An arginine juts from a helix of Prophage PSSB64-02, the target, beside a stretch of small side chains: alanines, a threonine and a valine. Facing this site is a 69-residue helical minibinder. All structures and binding effects here are computed, and none is measured.

The target sequence: MTYEQIRRAITARMVAFTGIEQERIFYPNAQYPAQNQDGSGVFKPPADGLWCRLHIQHATAFMAGMADQPYTRKPGIIVVQCFARLRTGMRGLNELADALEAHFAYWTEGDLECIEASQVDAGEYEGFYQINVNIRFPRRLNLKHPSGPP

The starting binder: SEKMRREFEEIIKNASPNVKKEARILYNLDSPDLGDDEEEKQFVLYLIRELVAELSRKERRERRRRHHQ

The predicted pose of the binder on its target:
């Protein structure tokens, strides 16, 4: 898969996510909905409730290819940055993280193969508390032997 | 573009209102970035077909679960 095919596949998977409203999910370098931008086009987060932002982080060429054939998988990380208003507790963010894990962990599309998710607490950001949900898609999944001998 | 839009509308025509809404979100995320490559266009339409199928299955499961509770 090309980098663009990977982005499109991950984007489609995120649109399939039902753990929060699609209006609360923001995609890389996409046009914001009218209610989520000001008159200058600057991002305006939802007034209340959770929201999240999708990012895709690809591994370097050295990590991707030097031990394997050059046309194998392009590894990386799906990063979902999840936000709640400060002083609203952690339950919503943890429930969202659990739903994201259930949705993305071990998901496959062609040669794009995800493994388990992890959560990283990122702390306070501009009036929000942030966590990151990271879902890795490695070069090779057979290191785990998912379809072992009969 | 106009052909791509017609193919998209055909894919979603029998989907529920909510599934159509979600499919349009995906279409709008990818349609501005499409090149002229027919293979690229068919990959996007493939992803939309998969999305429609998955969301429709989820709706059927939710209706059955609510019915049995």
């Amino acid at each position: 898969m090309t980098y663009e095919q990977i982005r499109r596949a991950i984007t489609a998977r995120m649109v399939a996510f039902t753990g929060i409203e699609q209006e609360r999910i923001f995609y890389p370098n996409a046009q914001y909905p009218a209610q989520n931008q000001d008159g200058s086009g600057v991002f305006k987060p939802p007034a209340d409730g959770l929201w999240c932002r999708l990012h895709i982080q690809h591994a370097t060429a050295f990590m991707a290819g030097m031990a394997d054939q050059p046309y194998t998988r392009k590894p990386g990380i799906i990063v979902v940055q999840c936000f709640a208003r400060l002083r609203t507790g952690m339950r919503g963010l943890n429930e969202l993280a659990d739903a994201l894990e259930a949705h993305f962990a071990y998901w496959t599309e062609g040669d794009l193969e995800c493994i388990e998710a992890s959560q990283v607490d990122a702390g306070e950001y501009e009036g929000f508390y942030q966590i990151n949900v990271n879902i890795r898609f490695p070069r090779r999944l057979n290191l785990k032997h998912p379809s072992g001998p009969p | 573009s106009e052909k791509m839009r017609r193919e998209f509308e055909e894919i979603i025509k029998n989907a529920s209102p909510n599934v159509k809404k979600e499919a349009r979100i995906l279409y709008n995320l990818d349609s501005p970035d499409l090149g002229d490559d027919e293979e690229e266009k068919q990959f996007v339409l493939y992803l939309i077909r998969e999305l429609v199928a998955e969301l429709s299955r989820k709706e059927r499961r939710e209706r059955r679960r609510r019915h049995h509770q």

Each mutant makes one replacement in the binder and is compared with the baseline, the best design so far.

Does L to V at position 51 improve, impair or maintain binding? It is predicted to improve it. On the binder's third helix, leucine rests against target V15 and A16, whereas valine meets target A12. The shorter side chain may fit this surface more comfortably, and the mutant becomes the baseline.

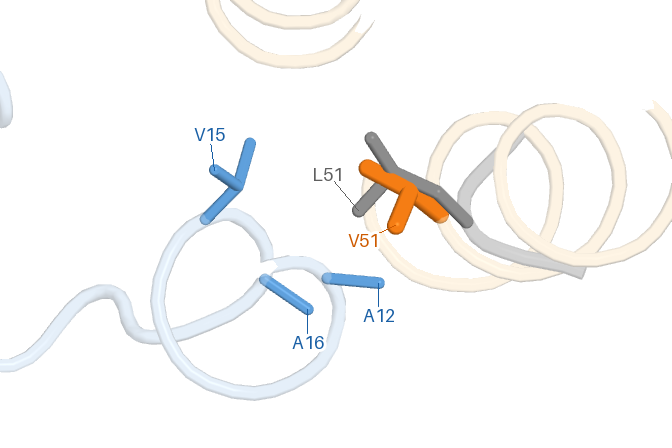
L to V at position 51, with the old side chain gray, the new one orange, and target A12, V15 and A16 blue. Only one of the repeated predictions is pictured each time, with dashes for its possible hydrogen bonds; the description keeps to bonds found in a majority of the models.

Is the binder worse after V to Y at position 44? No, it is predicted to bind about the same. Valine lies against target R8, which tyrosine only grazes. Contacts elsewhere are both gained and lost, perhaps cancelling out, and the baseline keeps valine.

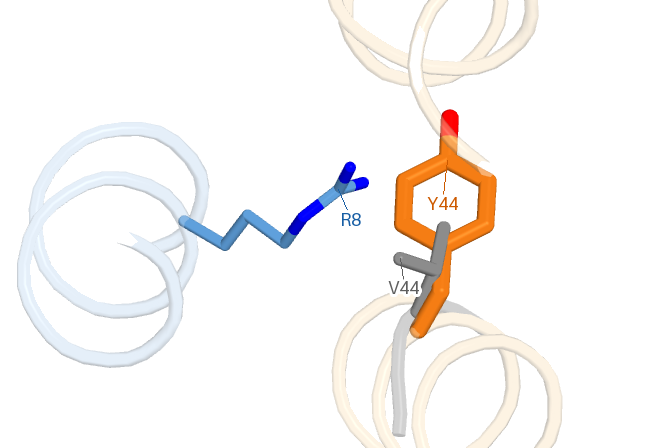
V to Y at position 44, beside target R8.

Would V to A at position 51 make the binder behave any differently? Yes, predicted binding is far weaker. Valine touches target A12, but the alanine mutant cannot be placed reliably on the target. A lone methyl group is probably too small to fill the space.

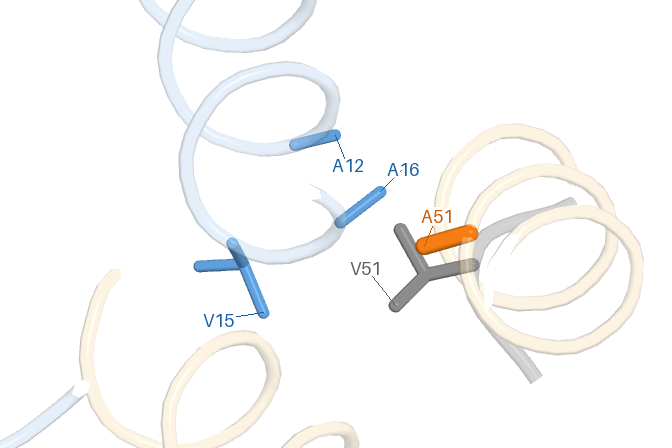
V to A at position 51, with target A12, V15 and A16.

Does L to Q at position 29 sacrifice binding strength? Yes, the computed loss is large. This second-helix leucine sits against target T11 and Y27, and with glutamine no dependable binding arrangement emerges. A polar amide seems a poor substitute for that nonpolar packing.

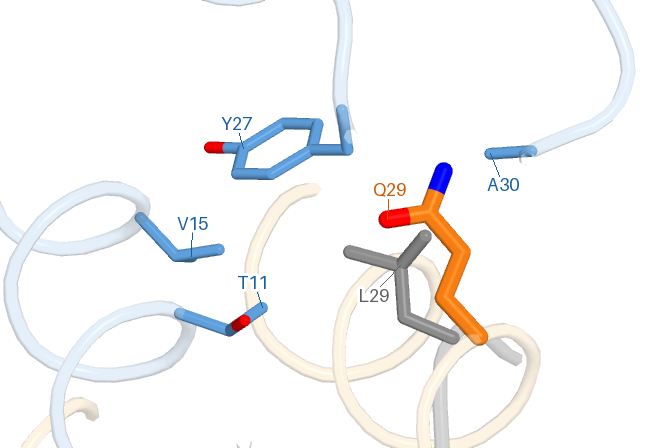
L to Q at position 29, overlaid on the baseline's pose, with target T11, V15, Y27 and A30.

Could L to F at position 29 weaken the interaction? Yes, it is predicted to weaken it greatly. Phenylalanine keeps leucine's contacts with target T11 and Y27 and adds target A30, so these contacts don't explain the loss. The ring's shape may fit poorly, and binder D30 now lies near the similarly negative target E4.

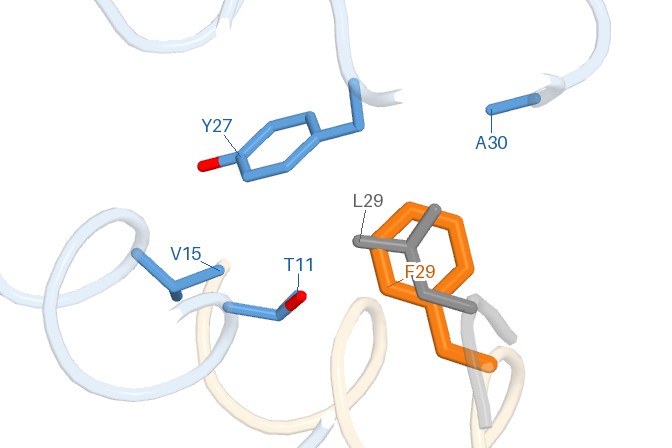
L to F at position 29, with target T11, V15, Y27 and A30.

Does L to K at position 47 help, harm or maintain binding? It is expected to harm it badly. From the third helix, leucine covers target R8, A9 and A12, while the lysine mutant finds no convincing placement. Burying a positive charge beside an arginine is a likely cause.

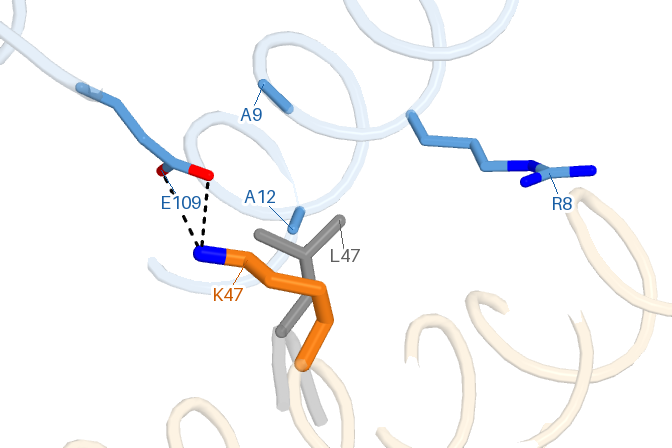
L to K at position 47, with target R8, A9, A12 and E109.

Is the binder worse than the baseline after D to L at position 30? No, it is predicted to bind far better. The second-helix aspartate forms a salt bridge with target R7 and touches target R8. Leucine gives up the bridge and lies against target R8 and T11, while binder F43 gains contact with target R8, and binder V51 with target V15 and A16. Nonpolar packing seems worth more here than the charge pair, and the replacement is kept.

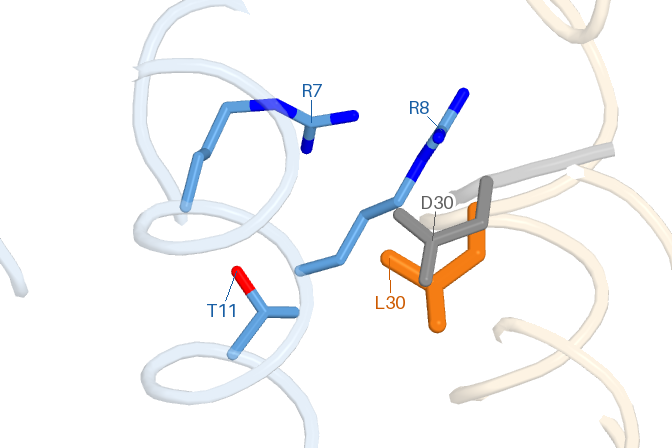
D to L at position 30, with target R7, R8 and T11.

Would E to M at position 40 change how well the binder holds on? Yes, the modelled hold is much weaker. This third-helix glutamate makes a salt bridge with target R8, and with neutral methionine the binder's placement becomes uncertain. This particular charge pair may help anchor the complex.

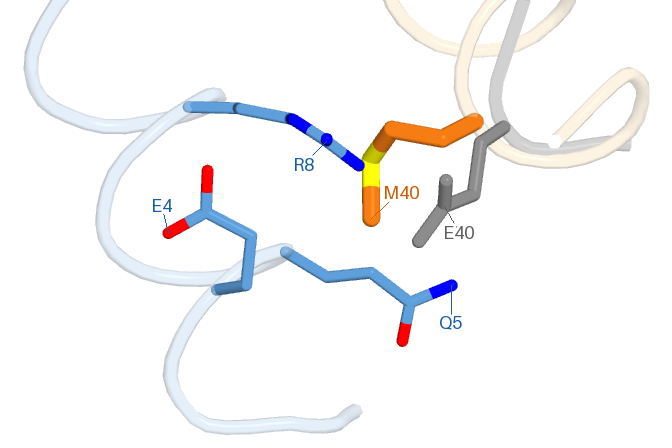
E to M at position 40, overlaid on the baseline's pose, with target E4, Q5 and R8.

Does V to L at position 51 cost binding strength, now that the binder carries L30? Yes, predicted strength falls. Valine touches target A12, V15 and A16, while leucine misses A12, and binder K58 loses contact with target T18. Valine appears to fit this baseline better and stays.

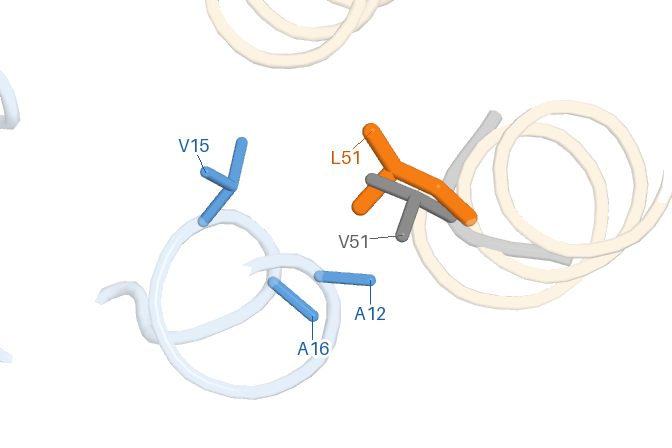
V to L at position 51, with target A12, V15 and A16.

Could L to Y at position 29 loosen the interaction? Yes, severely, according to the prediction. Leucine's packing against target T11 and Y27 gives way to a complex with no reliable geometry. Taken with glutamine and phenylalanine, this suggests that both leucine's shape and its nonpolar character matter.

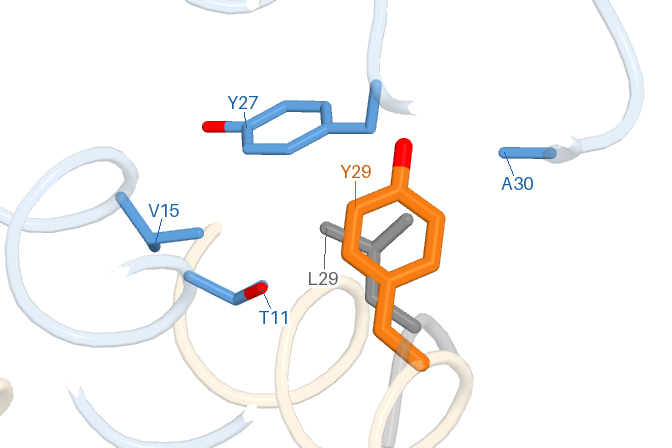
L to Y at position 29, with target T11, V15, Y27 and A30.

Will E to N at position 22 improve binding, impair it or leave it alone? The prediction is an improvement. Glutamate, on the second helix, leans on target Q22, whereas the shorter, neutral asparagine only brushes target V15 and Q22. The benefit may be indirect, since P32 in the binder's loop now meets target Q31 and Y32. This mutant becomes the baseline.

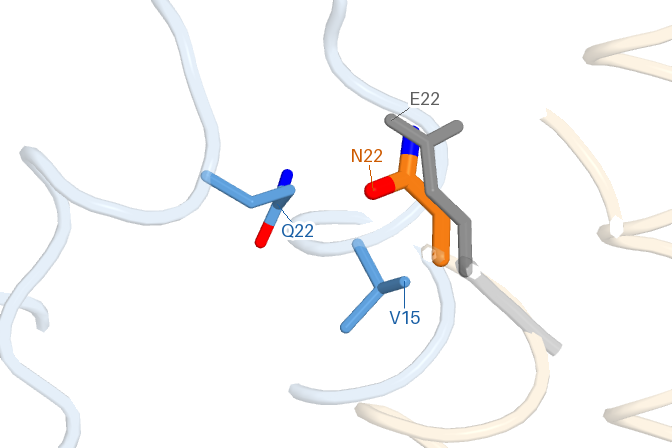
E to N at position 22, with target V15 and Q22.

Does L to T at position 34 make for a worse binder? No, computed binding is about the same. Either side chain at this loop position hardly reaches target R8, so there seems little to lose. Binder D33 and E40 gain contacts with that arginine, but the baseline stands.

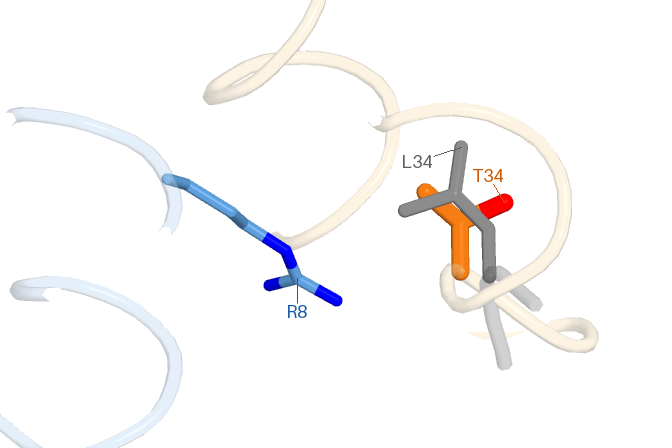
L to T at position 34, beside target R8.

Would V to T at position 51 alter binding? No, essentially no difference is predicted. Threonine keeps valine's contacts with target V15 and A16, though not A12. Its similar branched shape may explain the tolerance, and valine stays.

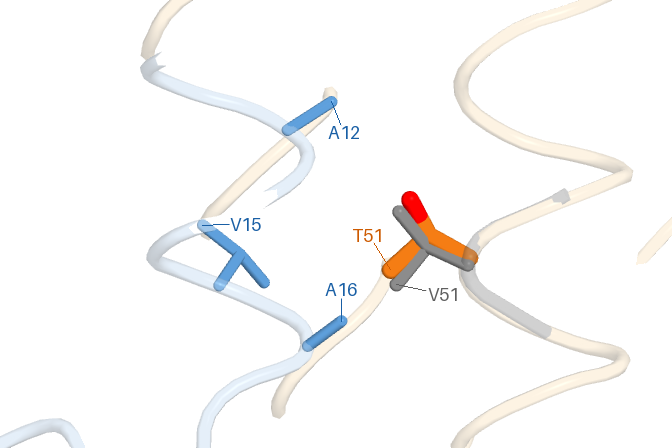
V to T at position 51, with target A12, V15 and A16.

Does I to L at position 25 give up binding strength? No, modelled strength is preserved. These equally sized nonpolar side chains both rest against target Q22 from the second helix, apparently doing the same job. The baseline retains isoleucine.

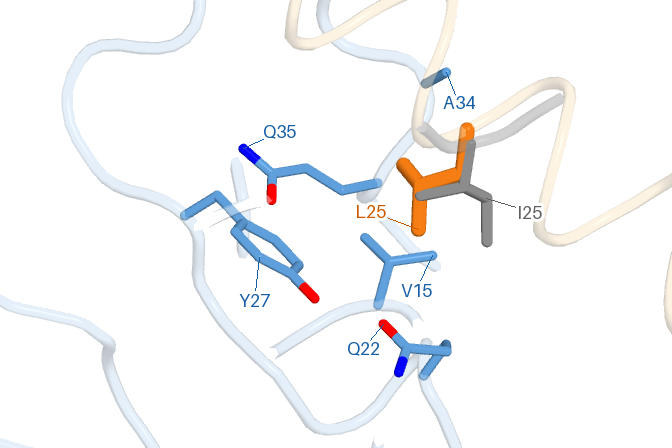
I to L at position 25, with target V15, Q22, Y27, A34 and Q35.

Could K to R at position 58 weaken the interaction? That is unlikely, as predicted binding stays similar. From the third helix, both residues hydrogen-bond to target H103 and the backbone of target A16. Arginine turns a contact with target T18 into a hydrogen bond but approaches the positive target R13, which may offset the gain. Lysine stays.

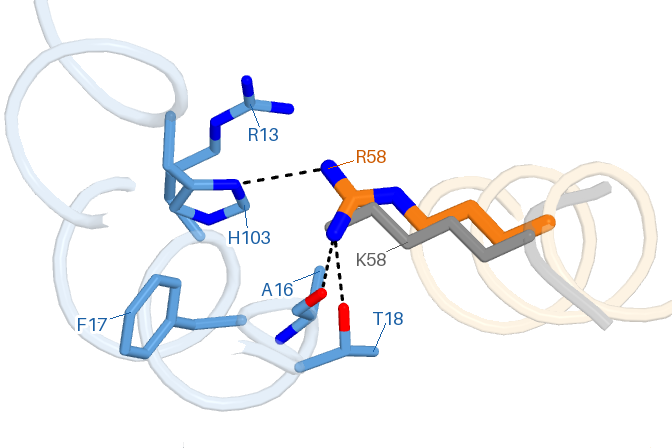
K to R at position 58, with target R13, A16, F17, T18 and H103.

With N22 in the binder, does V to L at position 51 improve, impair or maintain binding? It is expected to maintain it. Leucine again touches target V15 and A16 and misses A12. This time binder N22 hydrogen-bonds to the backbone of target V15 and binder I25 settles against the same residue, perhaps compensating. Valine is retained, but its advantage seems to depend on the rest of the binder.

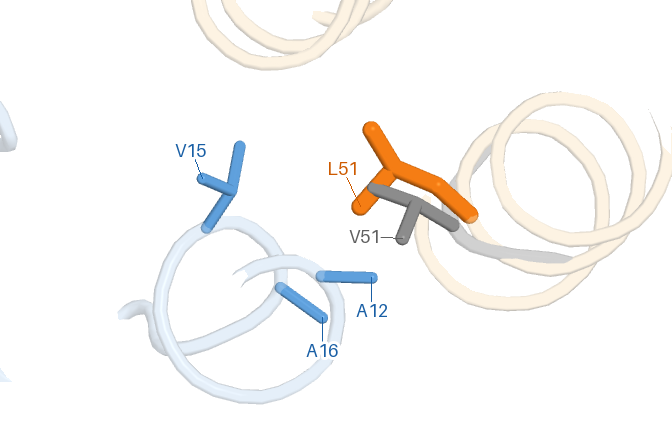
V to L at position 51, with target A12, V15 and A16.

Is the binder worse after L to A at position 26? No, it is predicted to bind about as well. The second-helix leucine spans target T11, A12 and V15, while alanine reaches only V15. Neighbors may take up the slack, with binder I25 meeting target V15 and binder L30 meeting target A12. The baseline keeps leucine.

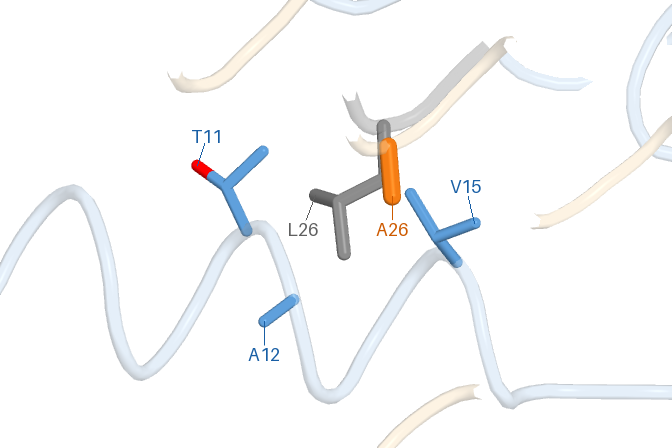
L to A at position 26, with target T11, A12 and V15.

The best design carries three replacements: L to V at position 51, D to L at position 30 and E to N at position 22. It is predicted to bind far better than the starting binder, and its interface is modelled with confidence.

Its sequence: SEKMRREFEEIIKNASPNVKKNARILYNLLSPDLGDDEEEKQFVLYLIREVVAELSRKERRERRRRHHQ

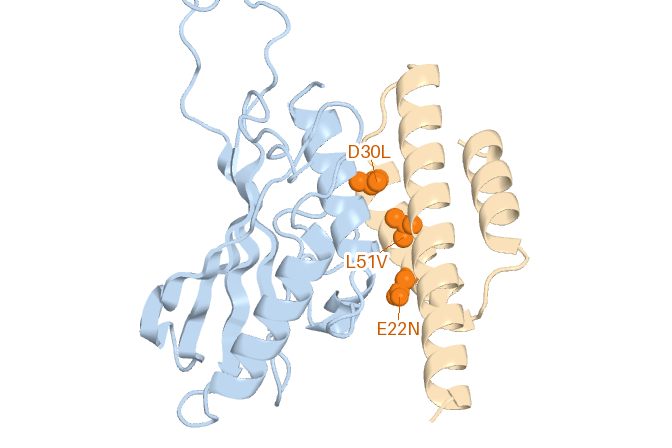
The whole final complex, with the target pale blue, the binder pale orange, and side chains that differ from the start as orange spheres.

For this target, the predictions favor aliphatic side chains laid along the helix from target R8 to A16. That means binder leucines at position 29 against target T11 and Y27, at 30 against target R8 and T11, and at 47 against target R8, A9 and A12. Binder position 51 needs more bulk than alanine: valine is the most consistent choice, though threonine and leucine match it in the best design.

Around this core, the predictions favor glutamate at binder position 40 to pair with target R8, and asparagine over glutamate at 22. Lysine or arginine can supply the hydrogen bonds at 58, and binder positions 25, 26, 34 and 44 each tolerate the one replacement tried. The choices to avoid are glutamine, phenylalanine or tyrosine at 29, aspartate at 30, methionine at 40, lysine at 47 and alanine at 51.